Changes to a minibinder against an IS200-like transposase

The target was the IS200-like transposase from Eubacteriales.

Target sequence: MKIRRERHRVWSLSYHAVFVVKYRKPCITDEIADFLLDEMRHLLEGWGGELIEGKADRDHLHLLFSLPPDKELARYIGLMKQVSARQVRKKYKEQLKEYLWGDSFWTDGYYLGSTGGANLEVIEEYIKKQGQPKRKYVRKSELS

Starting minibinder sequence: QRKLTQKELLRKSFAVFVRVYRRLMRQYDRMVAENGGNDTEETRERAMQKMFNIATPAMDRALAALKKANAQ

Backbone model:
Amino acid sequence: MKIRRERHRVWSLSYHAVFVVKYRKPCITDEIADFLLDEMRHLLEGWGGELIEGKADRDHLHLLFSLPPDKELARYIGLMKQVSARQVRKKYKEQLKEYLWGDSFWTDGYYLGSTGGANLEVIEEYIKKQGQPKRKYVRKSELS
Amino acid sequence: QRKLTQKELLRKSFAVFVRVYRRLMRQYDRMVAENGGNDTEETRERAMQKMFNIATPAMDRALAALKKANAQ
Repeated sequence: MKIRRERHRVWSLSYHAVFVVKYRKPCITDEIADFLLDEMRHLLEGWGGELIEGKADRDHLHLLFSLPPDKELARYIGLMKQVSARQVRKKYKEQLKEYLWGDSFWTDGYYLGSTGGANLEVIEEYIKKQGQPKRKYVRKSELS
Repeated sequence: QRKLTQKELLRKSFAVFVRVYRRLMRQYDRMVAENGGNDTEETRERAMQKMFNIATPAMDRALAALKKANAQ
């Protein structure tokens, strides 16, 4: 209905991020996933944002979140990665020793994109079209 | 028959992005295997940077289509 009307402005400020564990080590257990998502939620709330949705795989983390429009995204993404990596390695030091060395937990790269105010049917159709492998890459000479 | 709430739209968008990214991660695995799979930390980091370079435009195009549809 119209219960969520005051939330459509949050759509213009919402983001999707993907963080990948260094070397794709499959170290995110269900317990570690819950811990990481709780850490992200607390950080975001402290900055005036919200963790809207989160999901972990064994080697990466998906986040749907919001931040106020005056927050510089690159800075706060960096803080999310840095703080969560430090906290997860501190709490789960013994479990993580066999997977990771040094101070790193996340690989250097990440995905970040805005999810604001869009028609999901249009995006779903667009993604279906883009999900097909590109047949025009140089592999044609290899296939003959 | 489409009366999706804002919350349902956000969650559907998130599910689609998760599915797309999982597929891209599988493509990354195939790319590493096809290149002889030198399994060092440096090689893995370079492959991850290549994967983000390939995945980012695809996800950005999906998000741009989202934003464009909303603006119209």

All structures and binding effects described here were computed, and none was measured.

Mutant Ser13Tyr preserved predicted binding relative to its parent, the best design so far. Ser13, on the binder's first helix, had no steady partner, whereas the tyrosine hydrogen-bonded to target His16 and lay against Thr115. The pose shifted and binder Glu45 lost its salt bridge to target Lys22, perhaps offsetting the gain. The starting design remained the parent.

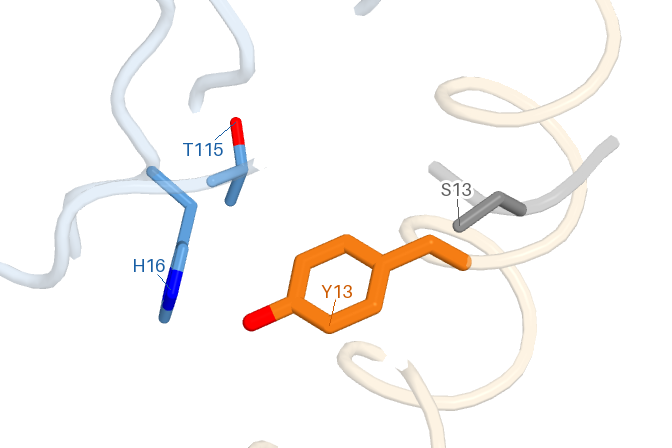
Ser13Tyr by target His16 and Thr115, with the parent laid onto the new pose, the old side chain gray, the new one orange and target residues blue. Here and below, any dashes link polar atoms that lie close in one sampled model; some don't hold up in repeat predictions, and the text doesn't count them.

The Gln6Glu variant showed unchanged predicted binding. This first-helix glutamine only grazed target His8 and Trp11, and the glutamate grazed just Trp11. The added charge found no partner, and the change was dropped.

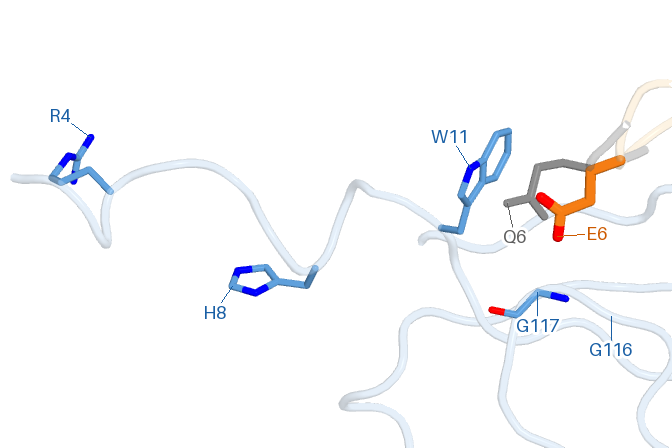
Gln6Glu with target Arg4, His8 and Trp11.

The Arg61Tyr mutant was expected to bind about as well as the parent. On the second helix, Arg61 had rested against target Tyr126 and hydrogen-bonded to it, while the tyrosine made no lasting contact in a shifted pose. That interaction therefore seemed dispensable. The parent was kept.

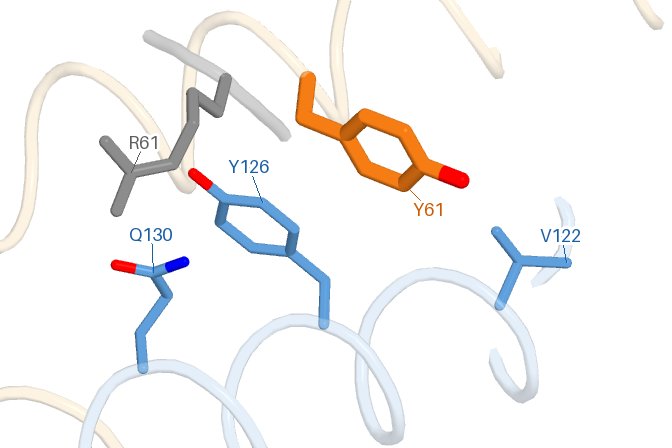
Arg61Tyr near target Val122, Tyr126 and Gln130.

For Val16Leu+Thr56Ile, predicted affinity did not depart from the parent's. The pose moved, and first-helix position 16 lost its contact with target Ile127. On the second helix, isoleucine met target Tyr111 as threonine had, so the more hydrophobic side chain gained no new partner. Neither change was kept.

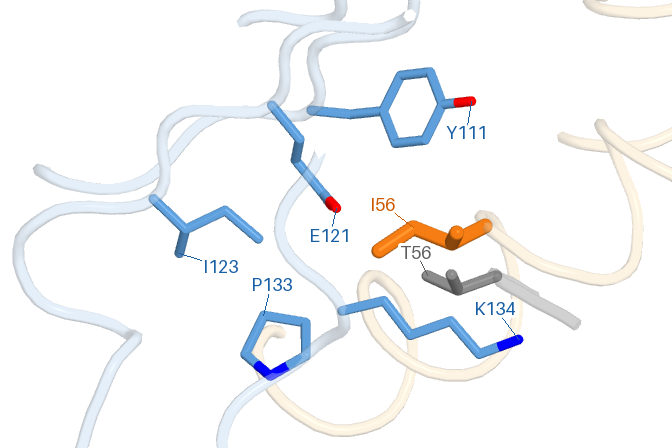
Thr56Ile near target Tyr111 and Ile123, with the parent laid onto the new pose.

Carrying Arg44Phe, the design was predicted to be a stronger binder. The second-helix arginine had touched only target Tyr23, but the phenylalanine nestled against Lys22, Tyr23, Arg24 and Thr107. An uncharged ring probably suited this basic loop better, since it could cover the aliphatic stems of lysine and arginine without repelling their tips. In the shifted pose, binder Glu41 also formed a salt bridge with target Lys22. This mutant became the parent.

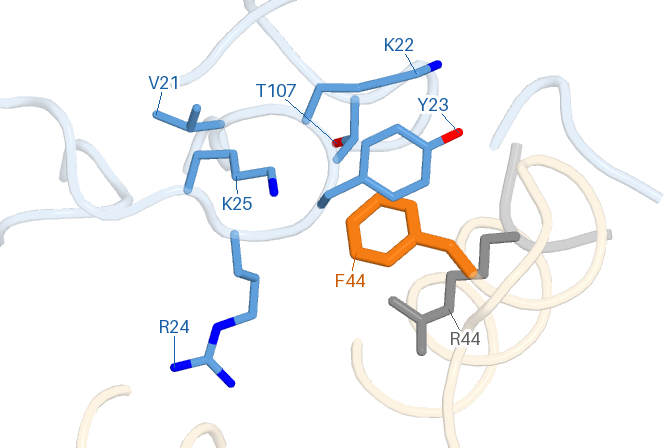
Arg44Phe among target Lys22, Tyr23, Arg24 and Thr107.

Mutant Phe52Met+Lys67His diminished predicted binding. Phe52, on the second helix, had spanned target Val20, Gly109, Tyr110 and Tyr111, and methionine retained only the tyrosines. Position 67 was marginal with either side chain. Losing the broad ring was the likelier cause, although the changes were not separated. Both were discarded.

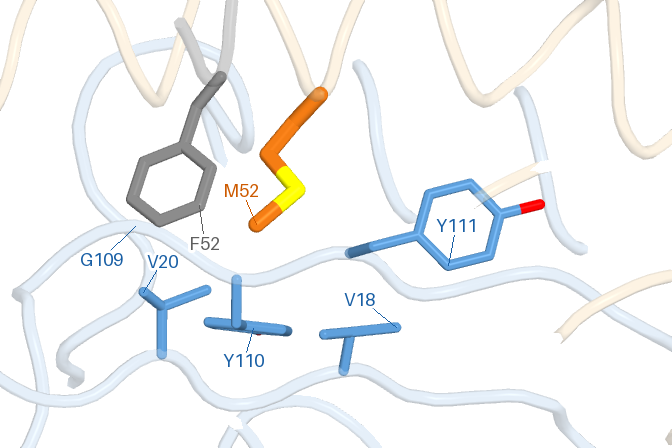
Phe52Met beside target Val20, Gly109, Tyr110 and Tyr111.

The Phe17His+Arg22Asp variant showed greatly improved predicted binding. Both positions lay on the first helix. Phe17 had leaned on target His16, whereas the histidine met Arg135 and hydrogen-bonded to it. Arg22 had formed a salt bridge with target Asp57 but sat near the like-charged Lys55. The aspartate hydrogen-bonded to target His60 and His62, despite its own closeness to Asp57. As the pose shifted, binder Lys7 gained a salt bridge to target Glu50, and binder Arg11 bonded to the backbone of target Ile52. The new polar pairings plausibly helped, but neither change could be credited alone. Both passed into the new parent.

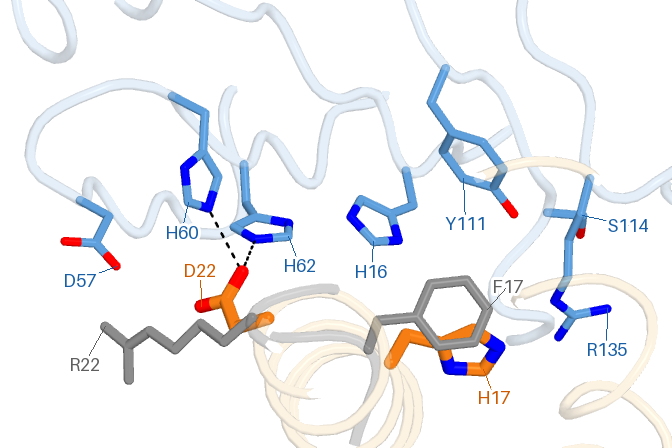
Arg22Asp and Phe17His with target His16, Asp57, His60, His62 and Arg135.

The Tyr28Asp+Glu42Asp mutant was expected to bind far less tightly than the parent. First-helix position 28 only brushed target Arg24 before and after, and second-helix position 42 lost a faint contact with target Arg139. These contacts did not explain so large a drop. The pose moved, and aspartate's poor helix propensity may have contributed. The parent stood.

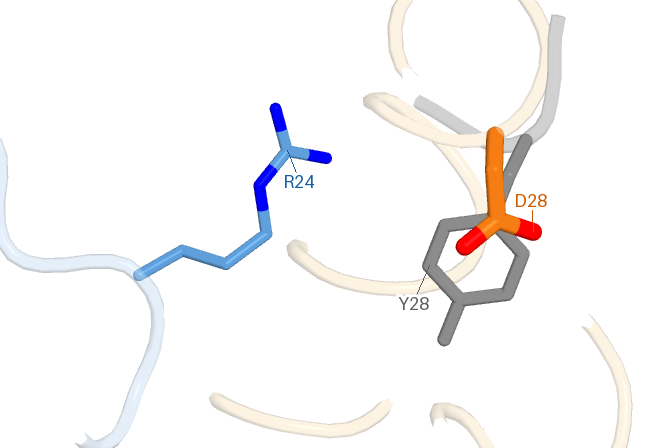
Tyr28Asp next to target Arg24.

For His17Met+Glu45Asp, predicted affinity declined steeply. Methionine gave up the binder histidine's hydrogen bond to target Arg135 and merely skimmed His16 and Tyr111. On the second helix, Glu45 had touched target Tyr137 and formed a salt bridge with Arg139, while the shorter aspartate held neither in the altered pose. Either change could have been responsible, and both were dropped.

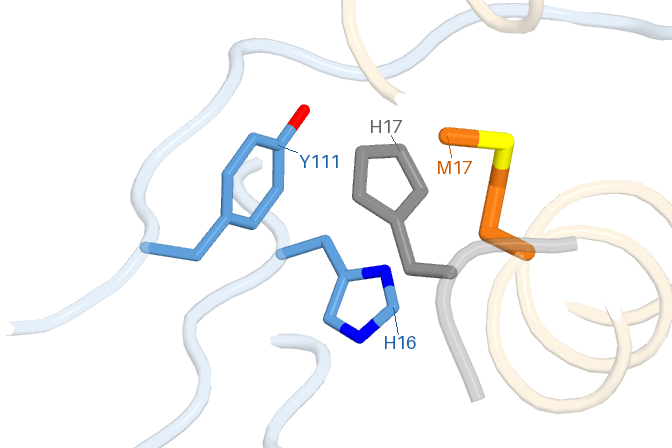
His17Met near target His16 and Tyr111, with the parent laid onto the new pose.

Carrying the reversion Phe44Arg, the design was predicted to be a much weaker binder. In this parent the ring lay against target Val20, Arg24 and Tyr137. Arginine instead contacted only Tyr23, hydrogen-bonding to its backbone, and binder Glu41 lost its salt bridge to target Lys22 as the pose changed. This single change confirmed the computed preference for phenylalanine, which stayed.

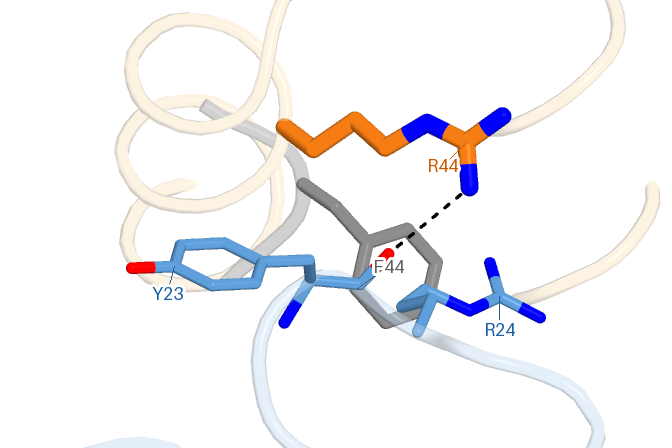
Phe44Arg by target Tyr23 and Arg24, with the parent laid onto the new pose.

Mutant Tyr21Leu+Glu45Gln enhanced predicted binding. First-helix Tyr21 had contacted target Val18, His62 and Tyr111, and leucine kept only His62. Binder Gln45 lacked the glutamate's salt bridge to target Arg139 and lightly touched Thr107, Asp108 and Tyr111. Both positions thus lost contacts, but the pose adjusted, bringing binder Met48 onto target Val18 and binder His17 onto target His16. The smaller leucine may have let the helices settle better, though its effect was not isolated. The double mutant became the parent.

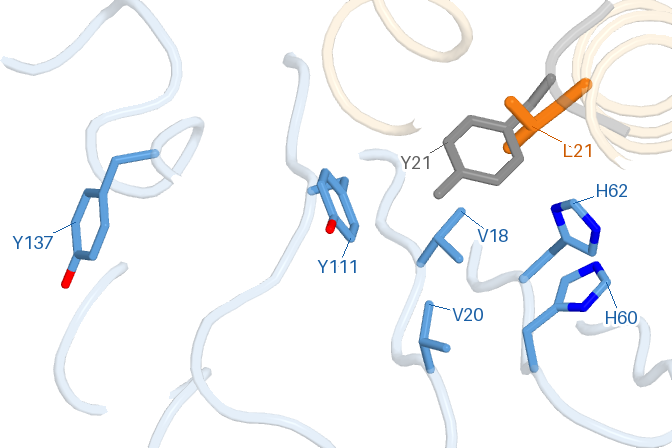
Tyr21Leu with target Val18, His62 and Tyr111.

The Arg46Met+Gln49Leu variant showed essentially unchanged predicted binding. On the second helix, position 46 had no steady partner with either residue, and leucine at 49 reduced the glutamine's contact with target Tyr111 to a light touch. The added hydrophobic surface apparently went unused, and the parent was retained.

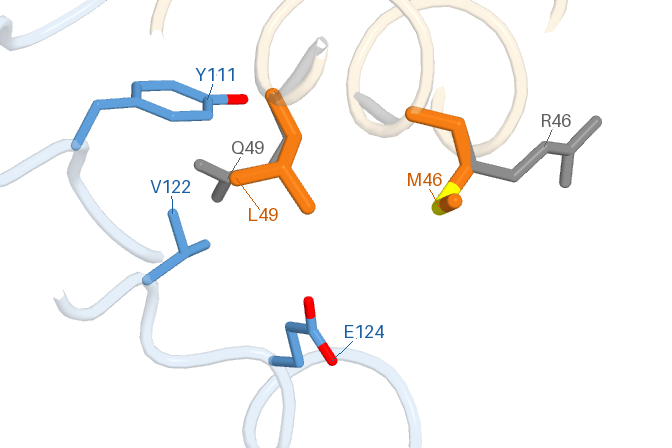
Gln49Leu and Arg46Met with target Tyr111, Val122 and Glu124, the parent laid onto the new pose.

The Phe14Gln+Val18Leu mutant was expected to bind far more weakly than the parent. First-helix Phe14 had covered target His16, Glu53, His62, Leu63 and Leu64, with binder Val18 a turn away against target Lys55 and His62. The mutant could not be placed reliably on the target, so its contacts were unknown. Replacing a well-surrounded ring with a polar amide was a plausible cause, but crowding by leucine could not be excluded. Neither change was kept.

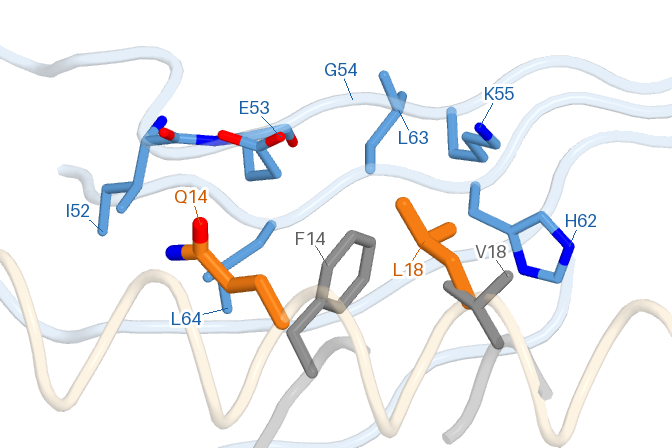
Phe14Gln and Val18Leu by target Glu53, Lys55, His62 and Leu64, with the mutant laid onto the parent's pose.

For Gln6Leu, predicted affinity stayed level with the parent's. The binder glutamine had no consistent contact by this stage, and leucine only grazed target Asn119 and Glu121. As with glutamate earlier, the position seemed too peripheral to matter, and the change was dropped.

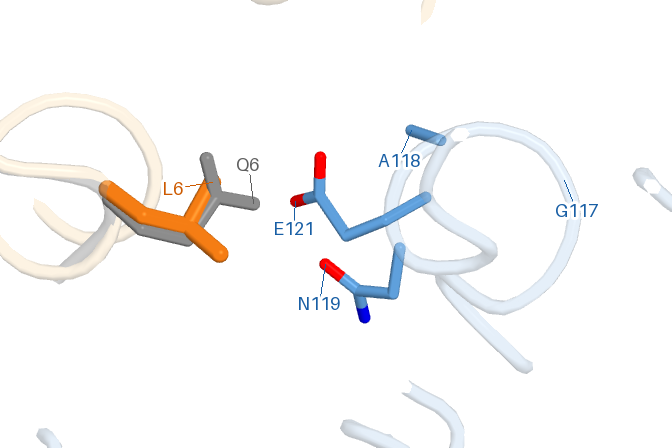
Gln6Leu near target Asn119 and Glu121.

Carrying Gln45Asp+Thr56Tyr, the design was predicted to be a far weaker binder. Binder Asp45 gained a hydrogen bond to target Tyr111, which the glutamine had only brushed. Binder Thr56, however, had hydrogen-bonded to target His16, and tyrosine lay against Gly113 and Leu120 instead. In the shifted pose, binder Phe52 and Met59 also left target His16. Since isoleucine had been tolerated at 56 in the starting design, bulk was a plausible problem, but Asp45 had also appeared in another large decline. The parent was kept.

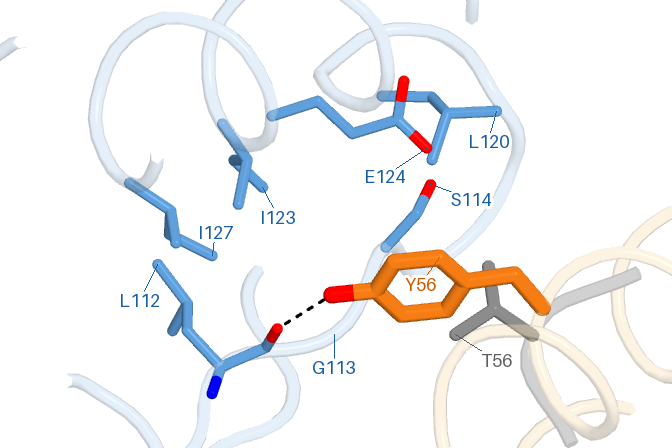
Thr56Tyr near target Gly113 and Leu120, with the parent laid onto the new pose.

Mutant Phe44Glu+Gln49Arg sharply diminished predicted binding. Binder Glu44 made a salt bridge with target Lys22 and hydrogen bonds to Thr107 and the Tyr23 backbone, but abandoned the ring's contacts with Val20 and Arg24. Binder Arg49 lost the glutamine's contact with target Tyr111, and the pose moved. Read alongside the arginine reversion, this suggested that polar bonds at 44 could not replace nonpolar packing, although Arg49 may have shared the cost. Both changes were discarded.

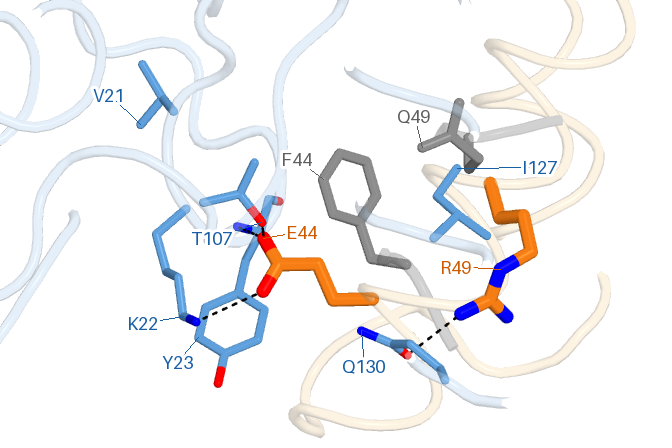
Phe44Glu and Gln49Arg with target Lys22, Tyr23 and Thr107, the parent laid onto the new pose.

The best design overall carried Phe17His+Tyr21Leu+Arg22Asp+Arg44Phe+Glu45Gln. It was predicted to bind far better than the starting design, with a confidently modelled interface.

Final minibinder sequence: QRKLTQKELLRKSFAVHVRVLDRLMRQYDRMVAENGGNDTEETFQRAMQKMFNIATPAMDRALAALKKANAQ

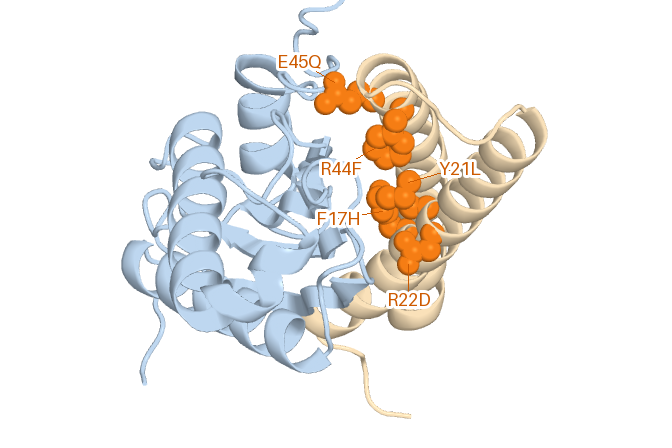
The final complex, with the target pale blue, the binder pale orange and the side chains that differ from the start as orange spheres.

Overall, the predictions favored aromatic side chains over the target's strands and the adjoining basic loop. The best support was for binder Phe44, against target Val20 and Arg24. Paired changes also pointed to binder Phe14, over target His16, His62 and Leu64, and binder Phe52, over target His16, Val18 and Tyr111. Smaller residues accompanied them: binder Val18 and Leu21 on target His62, and binder Thr56 hydrogen-bonded to target His16.

Among polar positions, the predictions favored binder Asp22, bonded to target His60 and His62, together with binder His17, which ended against target His16 rather than Arg135. Neutral glutamine at binder position 45 was favored together with Leu21. Untested salt bridges joined binder Lys7 to target Glu50, binder Arg11 to target Glu53, binder Asp29 to target Arg24, and binder Glu41 to target Lys22 and Arg139.

The predictions argued against a charged residue at binder position 44 and, less cleanly because the changes came in pairs, against losing the rings at 14 or 52, tyrosine at 56, aspartate at 45, and aspartates at 28 and 42 together. The changes tried at binder positions 6, 13, 16, 46 and 61 offered no predicted gain.